Designing a nanobody against Cmr5

A tryptophan lay among the helices of this binding site, forming an aromatic patch with two phenylalanines amid polar and charged neighbours. The target was bacterial Cmr5, a CRISPR type III-B/RAMP module-associated protein, and the binder was a 120-residue nanobody. All structures and binding outcomes here were computed, and none was measured.

Target sequence: MTREQRRAKSTFERVSQHQGKEKTWRDQYGGMAHKIPVLVRQAGLAQTLAFVESRGKDPHRMLLADLAKTVELSKDALLKQSREAPLGEYLRLTREVLAVAQWYKRFAQSVLDVEAGAEE

Starting binder: QVQLQESGGGSVQAGGSLRLSCVASGSISIPLSMDWYRQAPGKQRELVAGINNFGSAVYGDFVKGRFTISRDNAKNTVYLQMDSLKPEDTAVYYCAALYMDENLIIRKYWGHGTQVTVSS

Predicted starting complex, target first:
């Protein structure tokens, strides 16, 4: 199984756990999932993760935890590394989070029925 | 080309039971998930139950233990056992299946629906 297939499978497993949530919850989770890739590209990893954490609603906290687990970190470790990692490690982490976040965006649409632009 | 065929719908009195079936054909792959949705006139489509290829099931909050989803991968078939039916369960029930191909393309297919009518 390729690395990209593993990312897709792991992401699907985590997103599918939320399929039965009510619409407002799914919109907040999925709406943020649609935004993370563009936010990382425009504002960088550290600022994006801090923004998601600052929104503070339960779906946003869950998304951050799910994302961290998919890159094989705890939420606290992901946040800490985004602030403190040396540049080379930071850039590698940024690429890894971007690759995973694209799957969260795709499954937000296909699994949770959340379109881009949903109120996060 | 994937085709989904629902069966088992019909009319029943409140308190009764129905068993819906959905057979997926036209693909050699096993779907990532097979789900049941429902839509009553004038209402938004809502998830009733879903089951993924890991055997994990999710249910909409309104189900409250009354329905059970199950899957037979050998037959590419998903079942919905509906017990303790209420007039509010009256809707068209749709099967959906989510696939990912070897090129990592996500495709969602829908059946044409089966009517469930629950009378007082």
């Amino acid at each position: 199984m390729t690395r990209e297939q593993r990312r897709a499978k792991s992401t699907f497993e985590r997103v599918s756990q939320h399929q039965g949530k009510e619409k407002t919850w799914r919109d907040q989770y999925g709406g943020m999932a649609h935004k993370i890739p563009v936010l990382v590209r425009q504002a960088g990893l550290a600022q994006t993760l801090a923004f998601v954490e600052s929104r503070g609603k339960d779906p946003h906290r869950m998304l951050l935890a799910d994302l961290a687990k998919t890159v094989e970190l705890s939420k606290d470790a992901l946040l800490k590394q985004s602030r403190e990692a040396p540049l080379g490690e930071y850039l590698r982490l940024t690429r890894e989070v971007l690759a995973v976040a694209q799957w969260y965006k795709r499954f937000a649409q296909s699994v949770l029925d959340v379109e881009a632009g949903a109120e996060e | 080309q994937v085709q989904l065929q629902e069966s088992g719908g019909g009319s029943v009195q409140a308190g009764g039971s129905l068993r819906l079936s959905c057979v997926a054909s036209g693909s050699i792959s096993i779907p990532l998930s097979m789900d049941w949705y429902r839509q009553a006139p004038g209402k938004q489509r809502e998830l009733v139950a879903g089951i993924n290829n890991f055997g994990s099931a999710v249910y909409g909050d309104f189900v409250k233990g009354r329905f059970t989803i199950s899957r037979d991968n050998a037959k590419n078939t998903v079942y919905l056992q509906m017990d303790s039916l209420k007039p509010e369960d009256t809707a068209v029930y749709y099967c959906a299946a989510l696939y990912m191909d070897e090129n990592l393309i996500i495709r969602k297919y829908w059946g044409h629906g089966t009517q469930v009518t629950v009378s007082s």

Numbering is sequential along each chain and follows no antibody scheme. Every replacement was made in the binder, whose three binding loops are called CDR1, CDR2 and CDR3.

In the starting model, binder residues Leu32, Asn52, Phe54 and Leu98 gathered around target Phe12, while Met100, Leu104 and Ile106 of CDR3 covered target Trp103. Binder Asp35 and Tyr37 hydrogen-bonded to target Gln19, against which binder Leu47 and Val58 also rested. Binder Lys108 made a hydrogen bond to the backbone of target Ser110 and a salt bridge with target Asp113.

The first variant combined Asp35→Tyr, Tyr59→Arg, Met100→Ile and Leu104→Asp, which in the prediction left the binder attached far less tightly. No reliable pose emerged, so the new contacts were unknown. Leu104 had lain against target Glu4, Gln5 and Trp103, and an aspartate would put negative charge beside a glutamate. A bulky tyrosine might also have disrupted Asp35's bond to target Gln19, but no single replacement could be blamed.

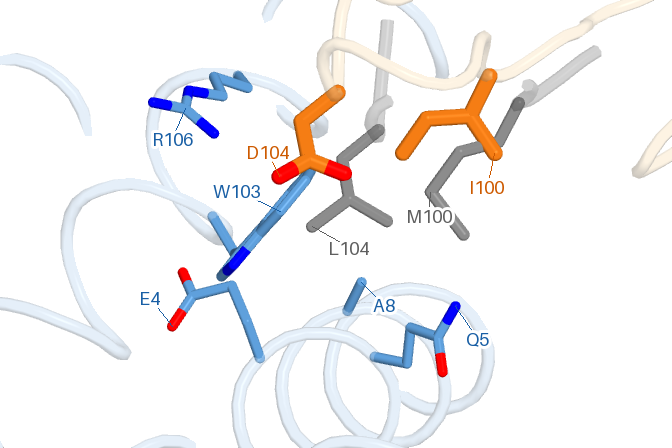
Leu104→Asp and Met100→Ile are shown with old side chains in gray, new ones in orange, and target Glu4, Gln5, Ala8, Trp103 and Arg106 in blue. Dashes in these pictures mark polar contacts in a single prediction; only those that persist from model to model count as bonds in the text.

With Met100→Leu alone, the binder was predicted to hold the target more firmly. This CDR3 position gave up target Ala8 but stayed against target Trp103. Elsewhere, binder Leu32 reached target Phe107 and binder Ile106 reached target Arg106. Leucine is shorter and less flexible than methionine, and may have let its neighbours settle closer to the aromatic patch. This variant became the running best.

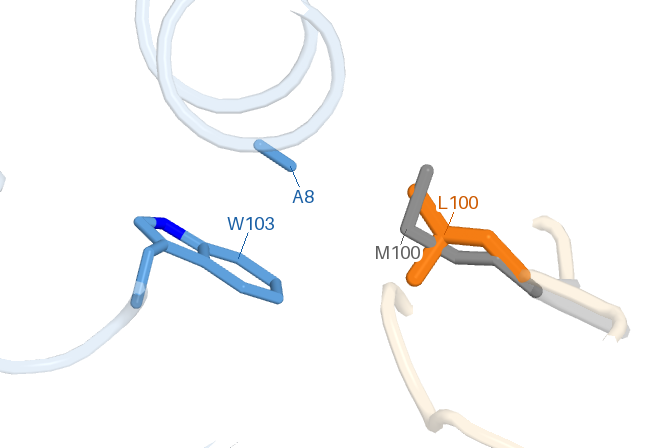
Met100→Leu is shown beside target Ala8 and Trp103.

Against the target, the variant with Ala57→Ile and Ile106→Ser performed far worse than the running best in the calculation. Position 57 in CDR2 made no lasting contact in either form. Ile106 had pressed against target Trp103, Arg106 and Phe107, whereas serine only grazed target Phe107 and Ser110, and binder Leu32 lost target Phe107. A small polar side chain probably left this hydrophobic surface poorly covered.

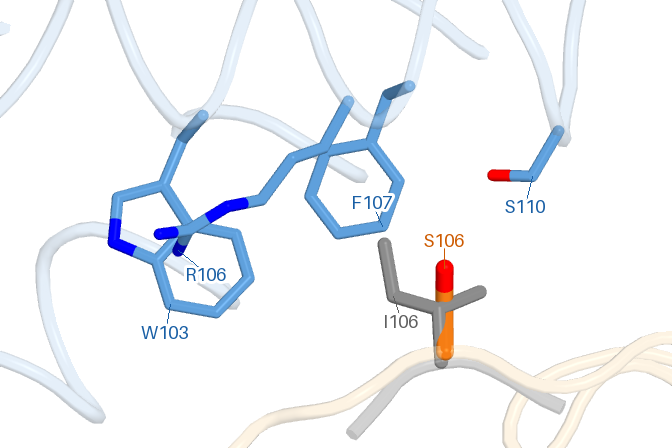
Ile106→Ser is shown with target Trp103, Arg106, Phe107 and Ser110.

Introducing Ile30→Thr and Phe54→Lys raised the binder's predicted affinity. In CDR2, Phe54 had leaned on target Glu13, and lysine formed a salt bridge with it instead. A positive amine suits a carboxylate better than an aromatic ring does, which may have outweighed binder Asn52 easing away from target Phe12. Position 30 in CDR1 stayed off the interface, although its effect was not separated. Both replacements were carried forward.

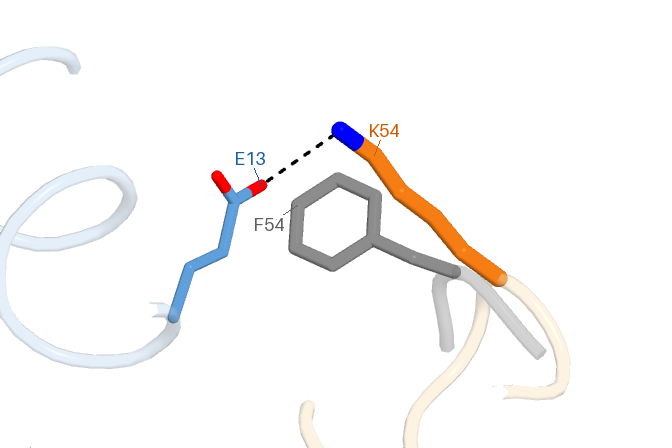
Phe54→Lys is shown beside target Glu13.

Scoring of Leu104→Val with Ile106→Ser placed the pair far below the running best in predicted binding. Valine kept leucine's partners, target Glu4, Gln5 and Trp103, but serine only brushed the aromatic rings. Binder Leu32 again lost target Phe107, and binder Tyr37 lost its bond to target Gln19. Two large setbacks now shared Ser106, making it the likely cause, though it was never tested alone.

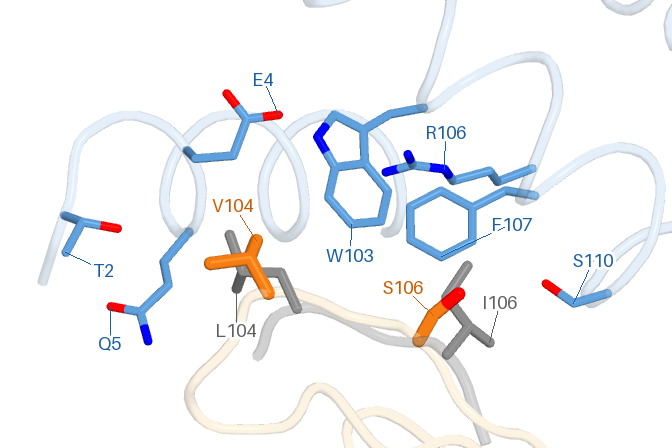
Leu104→Val and Ile106→Ser are shown with target residues including Glu4, Gln5, Trp103 and Phe107.

The form carrying Pro31→Ala, Lys54→Phe, Leu100→Met and Glu102→Asp gripped the target less tightly in the model. Positions 31 and 102 had no stable contacts before or after, and the other two replacements restored starting residues. Phe54 traded the salt bridge for packing against target Lys9 and Glu13. Met100 regained target Ala8, but the neighbouring contacts that had arrived with leucine disappeared, as did binder Tyr37's bond to target Gln19. This supported the earlier reading of Lys54 and Leu100 without separating them.

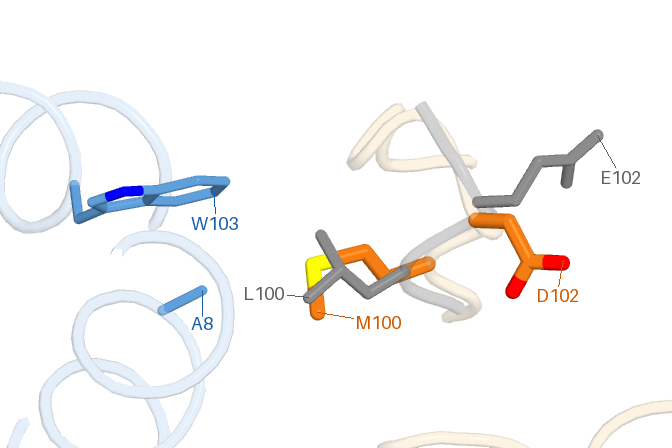
Leu100→Met and Glu102→Asp are shown with target Ala8 and Trp103.

Together, Lys54→Ala, Val58→Leu, Leu104→Val and Lys108→Asp were expected to leave the binder holding far less tightly. The complex could not be modelled with confidence. The two lysines had paired with target Glu13 and Asp113, so removing one positive charge and reversing the other plausibly hurt. The larger residue at 58, beside target Gln19, and the smaller one at 104 may also have contributed.

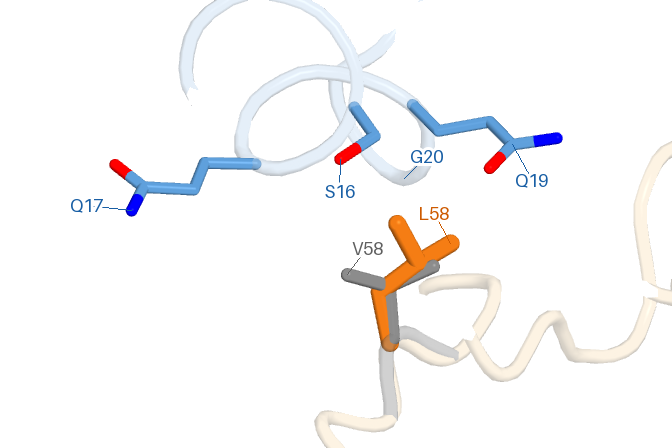
Val58→Leu is laid onto the earlier design's pose beside target Ser16, Gln17, Gln19 and Gly20.

With Leu32→Phe, Asp35→Asn, Leu98→Gln and Leu100→Trp, the binder was computed to hold the target far less firmly. Its placement was too uncertain to read contacts from. The three leucines had covered target Phe12, Trp103 and Phe107, where two larger rings and a polar amide may have fitted badly. Asparagine also removed the charge from a hydrogen-bond partner of target Gln19.

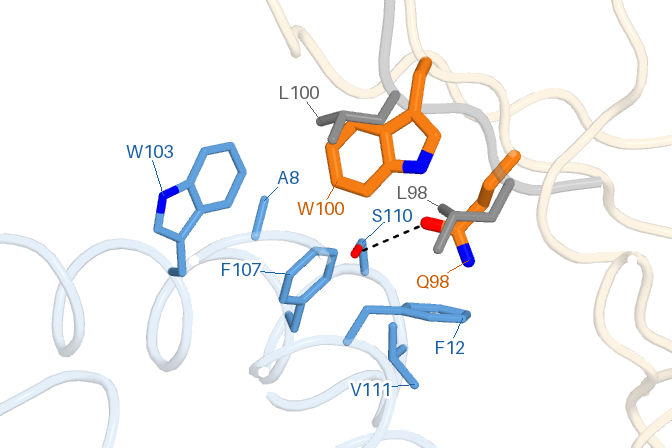
Leu98→Gln and Leu100→Trp are shown with target residues including Phe12, Trp103 and Phe107.

The Ser56→Lys variant was predicted to perform about on par with the running best. This CDR2 serine had no regular partner, and lysine only skimmed target Gln17. Unlike Lys54, it formed no salt bridge, so the added charge apparently offered little. It was not kept.

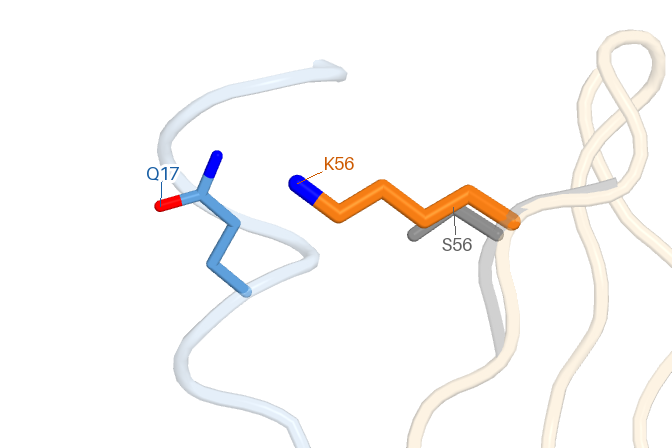
Ser56→Lys is shown near target Gln17.

Introducing Ser29→Leu kept the predicted affinity about the same. Neither side chain at this CDR1 position engaged the target, so the extra hydrophobic surface presumably had nothing to cover. The running best was unchanged.

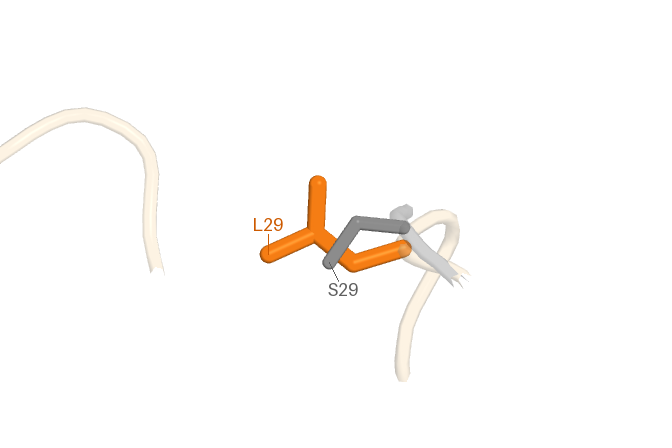
Ser29→Leu is shown with no target residue close enough to draw.

Computed scoring of Val58→Phe placed it far below the running best. The CDR2 valine had rested on target Gln19, and phenylalanine reached target Ser16 as well. However, binder Asp35 and Tyr37 both lost their hydrogen bonds to that glutamine, and binder Lys108 lost its salt bridge with target Asp113. The ring probably wedged this polar region apart, gaining a local contact at its neighbours' expense.

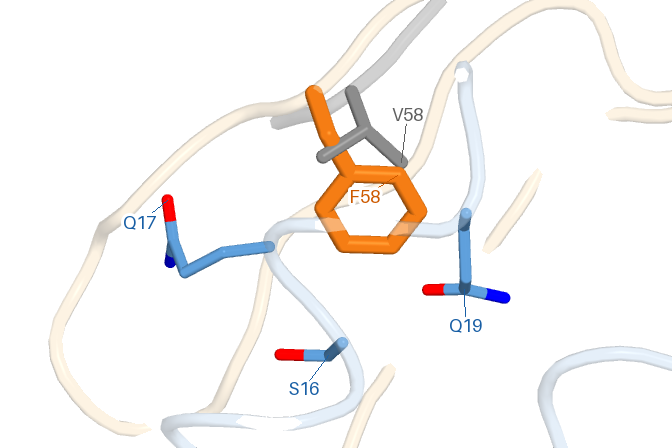
Val58→Phe is shown with target Ser16, Gln17 and Gln19.

The form with Ala57→Pro and Glu102→Asp gripped the target about as tightly in the model. Position 57 remained out of contact, and the shorter acid in CDR3 made only a glancing approach to target Gln5. Both positions seemed peripheral, and neither replacement was retained.

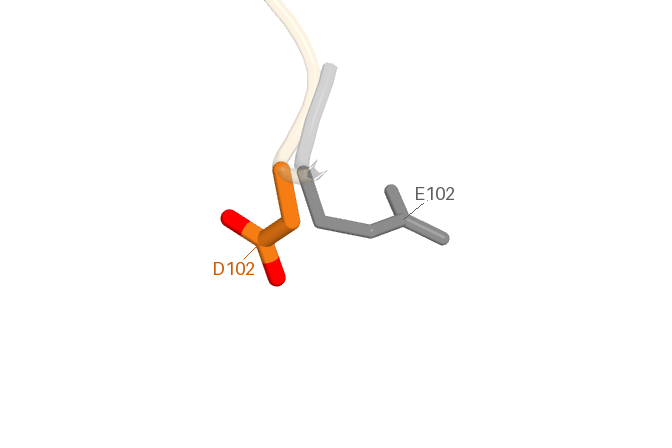
Glu102→Asp is shown with no target residue within drawing range.

The combination of Ile28→Thr, Ser29→Leu, Asn52→Thr and Arg107→Asn was predicted to leave the binder attached more tightly. Binder positions 28, 29 and 107 had no persistent contacts in either form. In CDR2, Asn52 had by now only grazed target Phe12, whereas threonine packed against it, perhaps because its methyl group suited the ring better than an amide did. Binder Val58 meanwhile left target Gln19. Thr52 offered the most direct explanation but was not isolated, and all four replacements entered the running best.

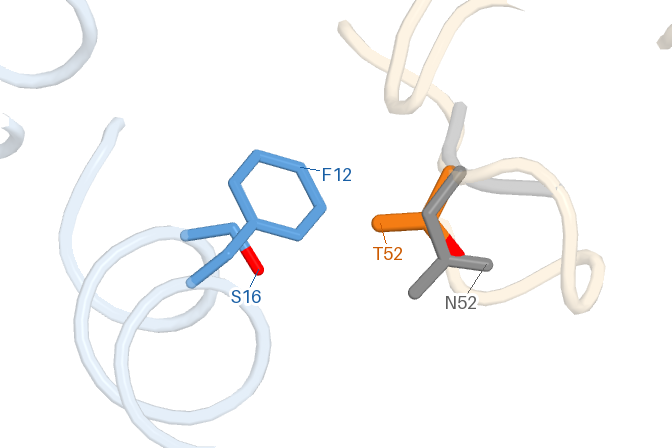
Asn52→Thr is shown beside target Phe12 and Ser16.

With Leu32→Val, Ser33→Leu, Val58→Thr and Lys108→Gln, the binder's expected hold was far less firm, and no trustworthy pose was found. Leu32 and Ser33 in CDR1 had both lain against target Phe12, so shrinking one and enlarging the other may have spoiled that fit. Val58 had been resting on target Gln17 and Lys108 bonding to the backbone of target Ser110, which put those contacts at risk too.

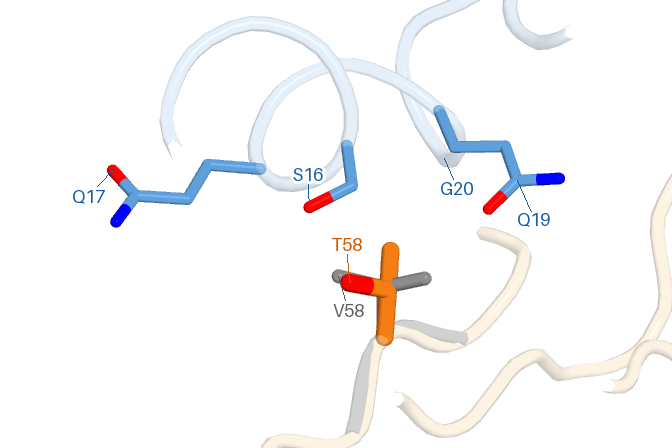
Val58→Thr is laid onto the earlier design's pose near target Ser16, Gln17, Gln19 and Gly20.

Against the target, the variant with Asp35→Glu, Lys54→Arg, Tyr59→His and Ile105→Thr was computed to perform far worse than the running best. Glu35 kept the bond to target Gln19, while His59 and Thr105 only brushed target Gly20 and Arg106, respectively. Arg54 lost the salt bridge with target Glu13, binder Ser33 came off target Phe12, and binder Leu98 came off target Phe107. The longer charged side chains may have shifted the binder despite preserving its charges.

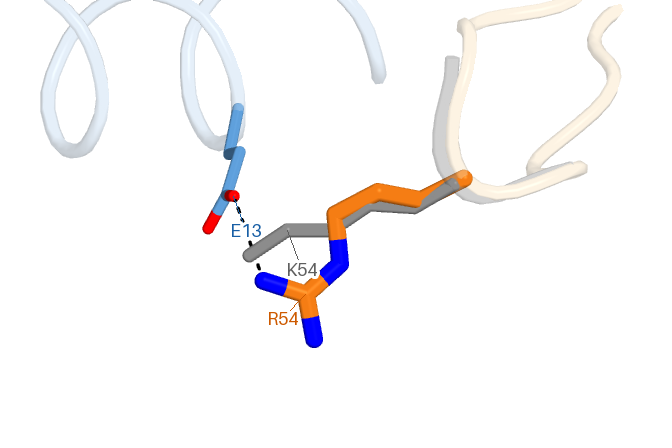
Lys54→Arg is shown beside target Glu13.

Introducing Leu32→Trp and Ile106→Tyr greatly lowered the predicted affinity. Tryptophan kept target Phe12 but exchanged target Phe107 for Ala8 and Lys9. Tyrosine lay against target Arg106 and Ser110, abandoning target Trp103 and Phe107. Binder Val58 regained target Gln19, but binder Lys54 came close to the like charge of target Lys9. The rings seemed too large for the spaces that leucine and isoleucine had filled.

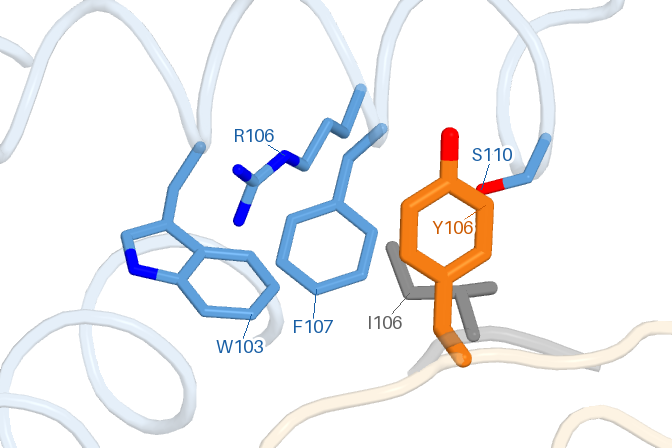
Ile106→Tyr is shown with target Trp103, Arg106, Phe107 and Ser110.

Scoring of Asp35→Phe, Leu100→Lys, Leu104→Ser and Ile105→Leu put their predicted binding far below that of the running best. Without a dependable pose, only the old contacts offered clues. Both leucines that had covered target Trp103 became polar, and phenylalanine could not reproduce the hydrogen bond to target Gln19. Either loss could have mattered, whereas Ile105 had no steady contact to lose.

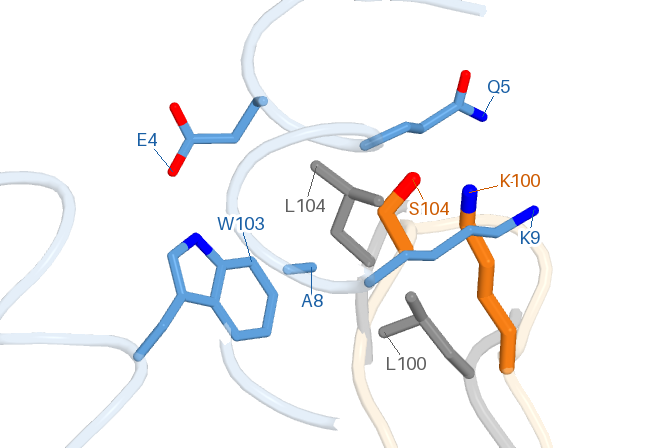
Leu104→Ser and Leu100→Lys are laid onto the earlier design's pose with target Glu4, Gln5, Ala8, Lys9 and Trp103.

The form bearing Leu32→Ile, Lys54→Arg, Leu104→Ile and Ile106→Leu gripped far less tightly in the model. Arg54 kept the salt bridge with target Glu13 this time, and Ile104 kept leucine's partners. Binder Ile32 lost target Phe107, and binder Leu106 lost target Arg106. Leucine and isoleucine differ only in branching, so exact shape may have mattered, but these modest contact changes did not fully explain so large a drop.

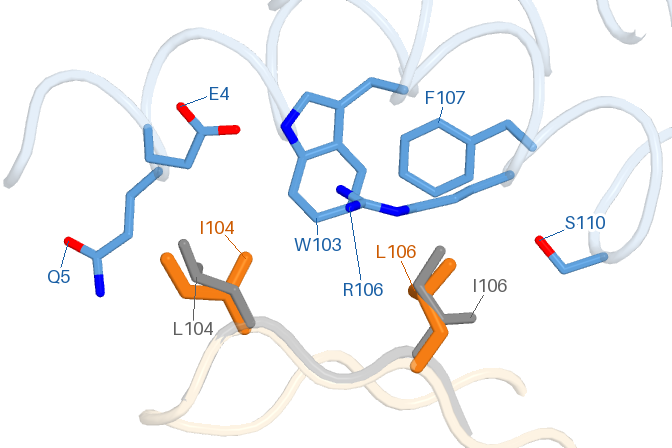
Leu104→Ile and Ile106→Leu are shown with target residues including Glu4, Trp103, Arg106 and Phe107.

Together, Thr52→Pro, Tyr59→Glu, Leu104→Ile and Ile106→Gln were predicted to leave the binder attached far less tightly. Proline only skimmed target Phe12, while positions 59 and 104 kept their contacts. Gln106 stayed on target Phe107 and hydrogen-bonded to target Ser110, but gave up target Trp103 and Arg106. Binder Ser56 also gained a backbone hydrogen bond with target Gln17. The new polar bonds apparently could not repay the lost packing.

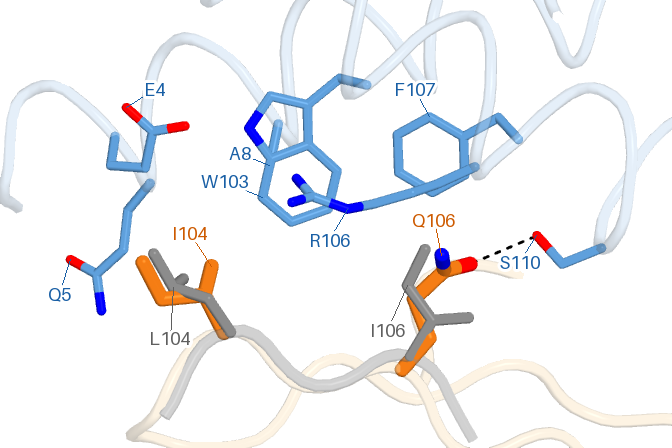
Leu104→Ile and Ile106→Gln are shown with target residues including Trp103, Arg106, Phe107 and Ser110.

The best design overall carried Ile28→Thr, Ser29→Leu, Ile30→Thr, Asn52→Thr, Phe54→Lys, Met100→Leu and Arg107→Asn. Its predicted binding was far better than that of the starting binder, and its interface was modelled with confidence.

Final binder: QVQLQESGGGSVQAGGSLRLSCVASGSTLTPLSMDWYRQAPGKQRELVAGITNKGSAVYGDFVKGRFTISRDNAKNTVYLQMDSLKPEDTAVYYCAALYLDENLIINKYWGHGTQVTVSS

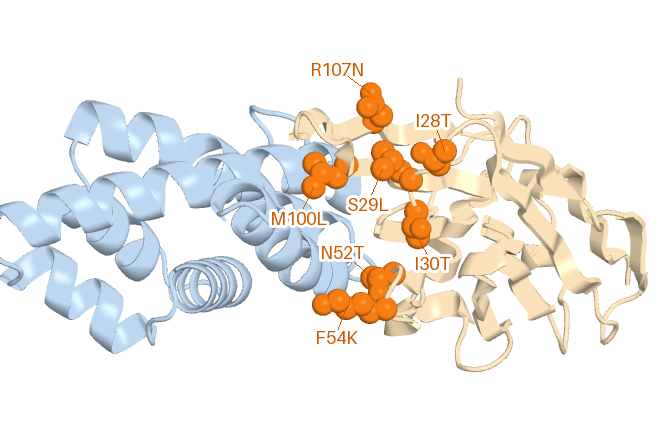
The final complex is shown with the target in pale blue, the binder in pale orange and side chains that differ from the start as orange spheres.

The predictions favored medium-sized aliphatic side chains over the target's aromatic patch. Binder Leu32 and Leu98 covered target Phe12 and Phe107, binder Leu100 and Leu104 covered target Trp103, and binder Ile106 spanned target Trp103, Arg106 and Phe107. The small binder residues Ser33 and Thr52 completed the fit around target Phe12.

Around that core, they favored binder Lys54 opposite target Glu13, binder Asp35 and Tyr37 bonding to target Gln19 with binder Leu47 alongside, a compact valine at binder position 58, and binder Lys108 reaching the backbone of target Ser110. They clearly disfavored phenylalanine at 58. Evidence from combined replacements also argued against large rings or polar groups in place of the core leucines and isoleucine, and against assuming that a side chain of similar size or charge would serve equally well.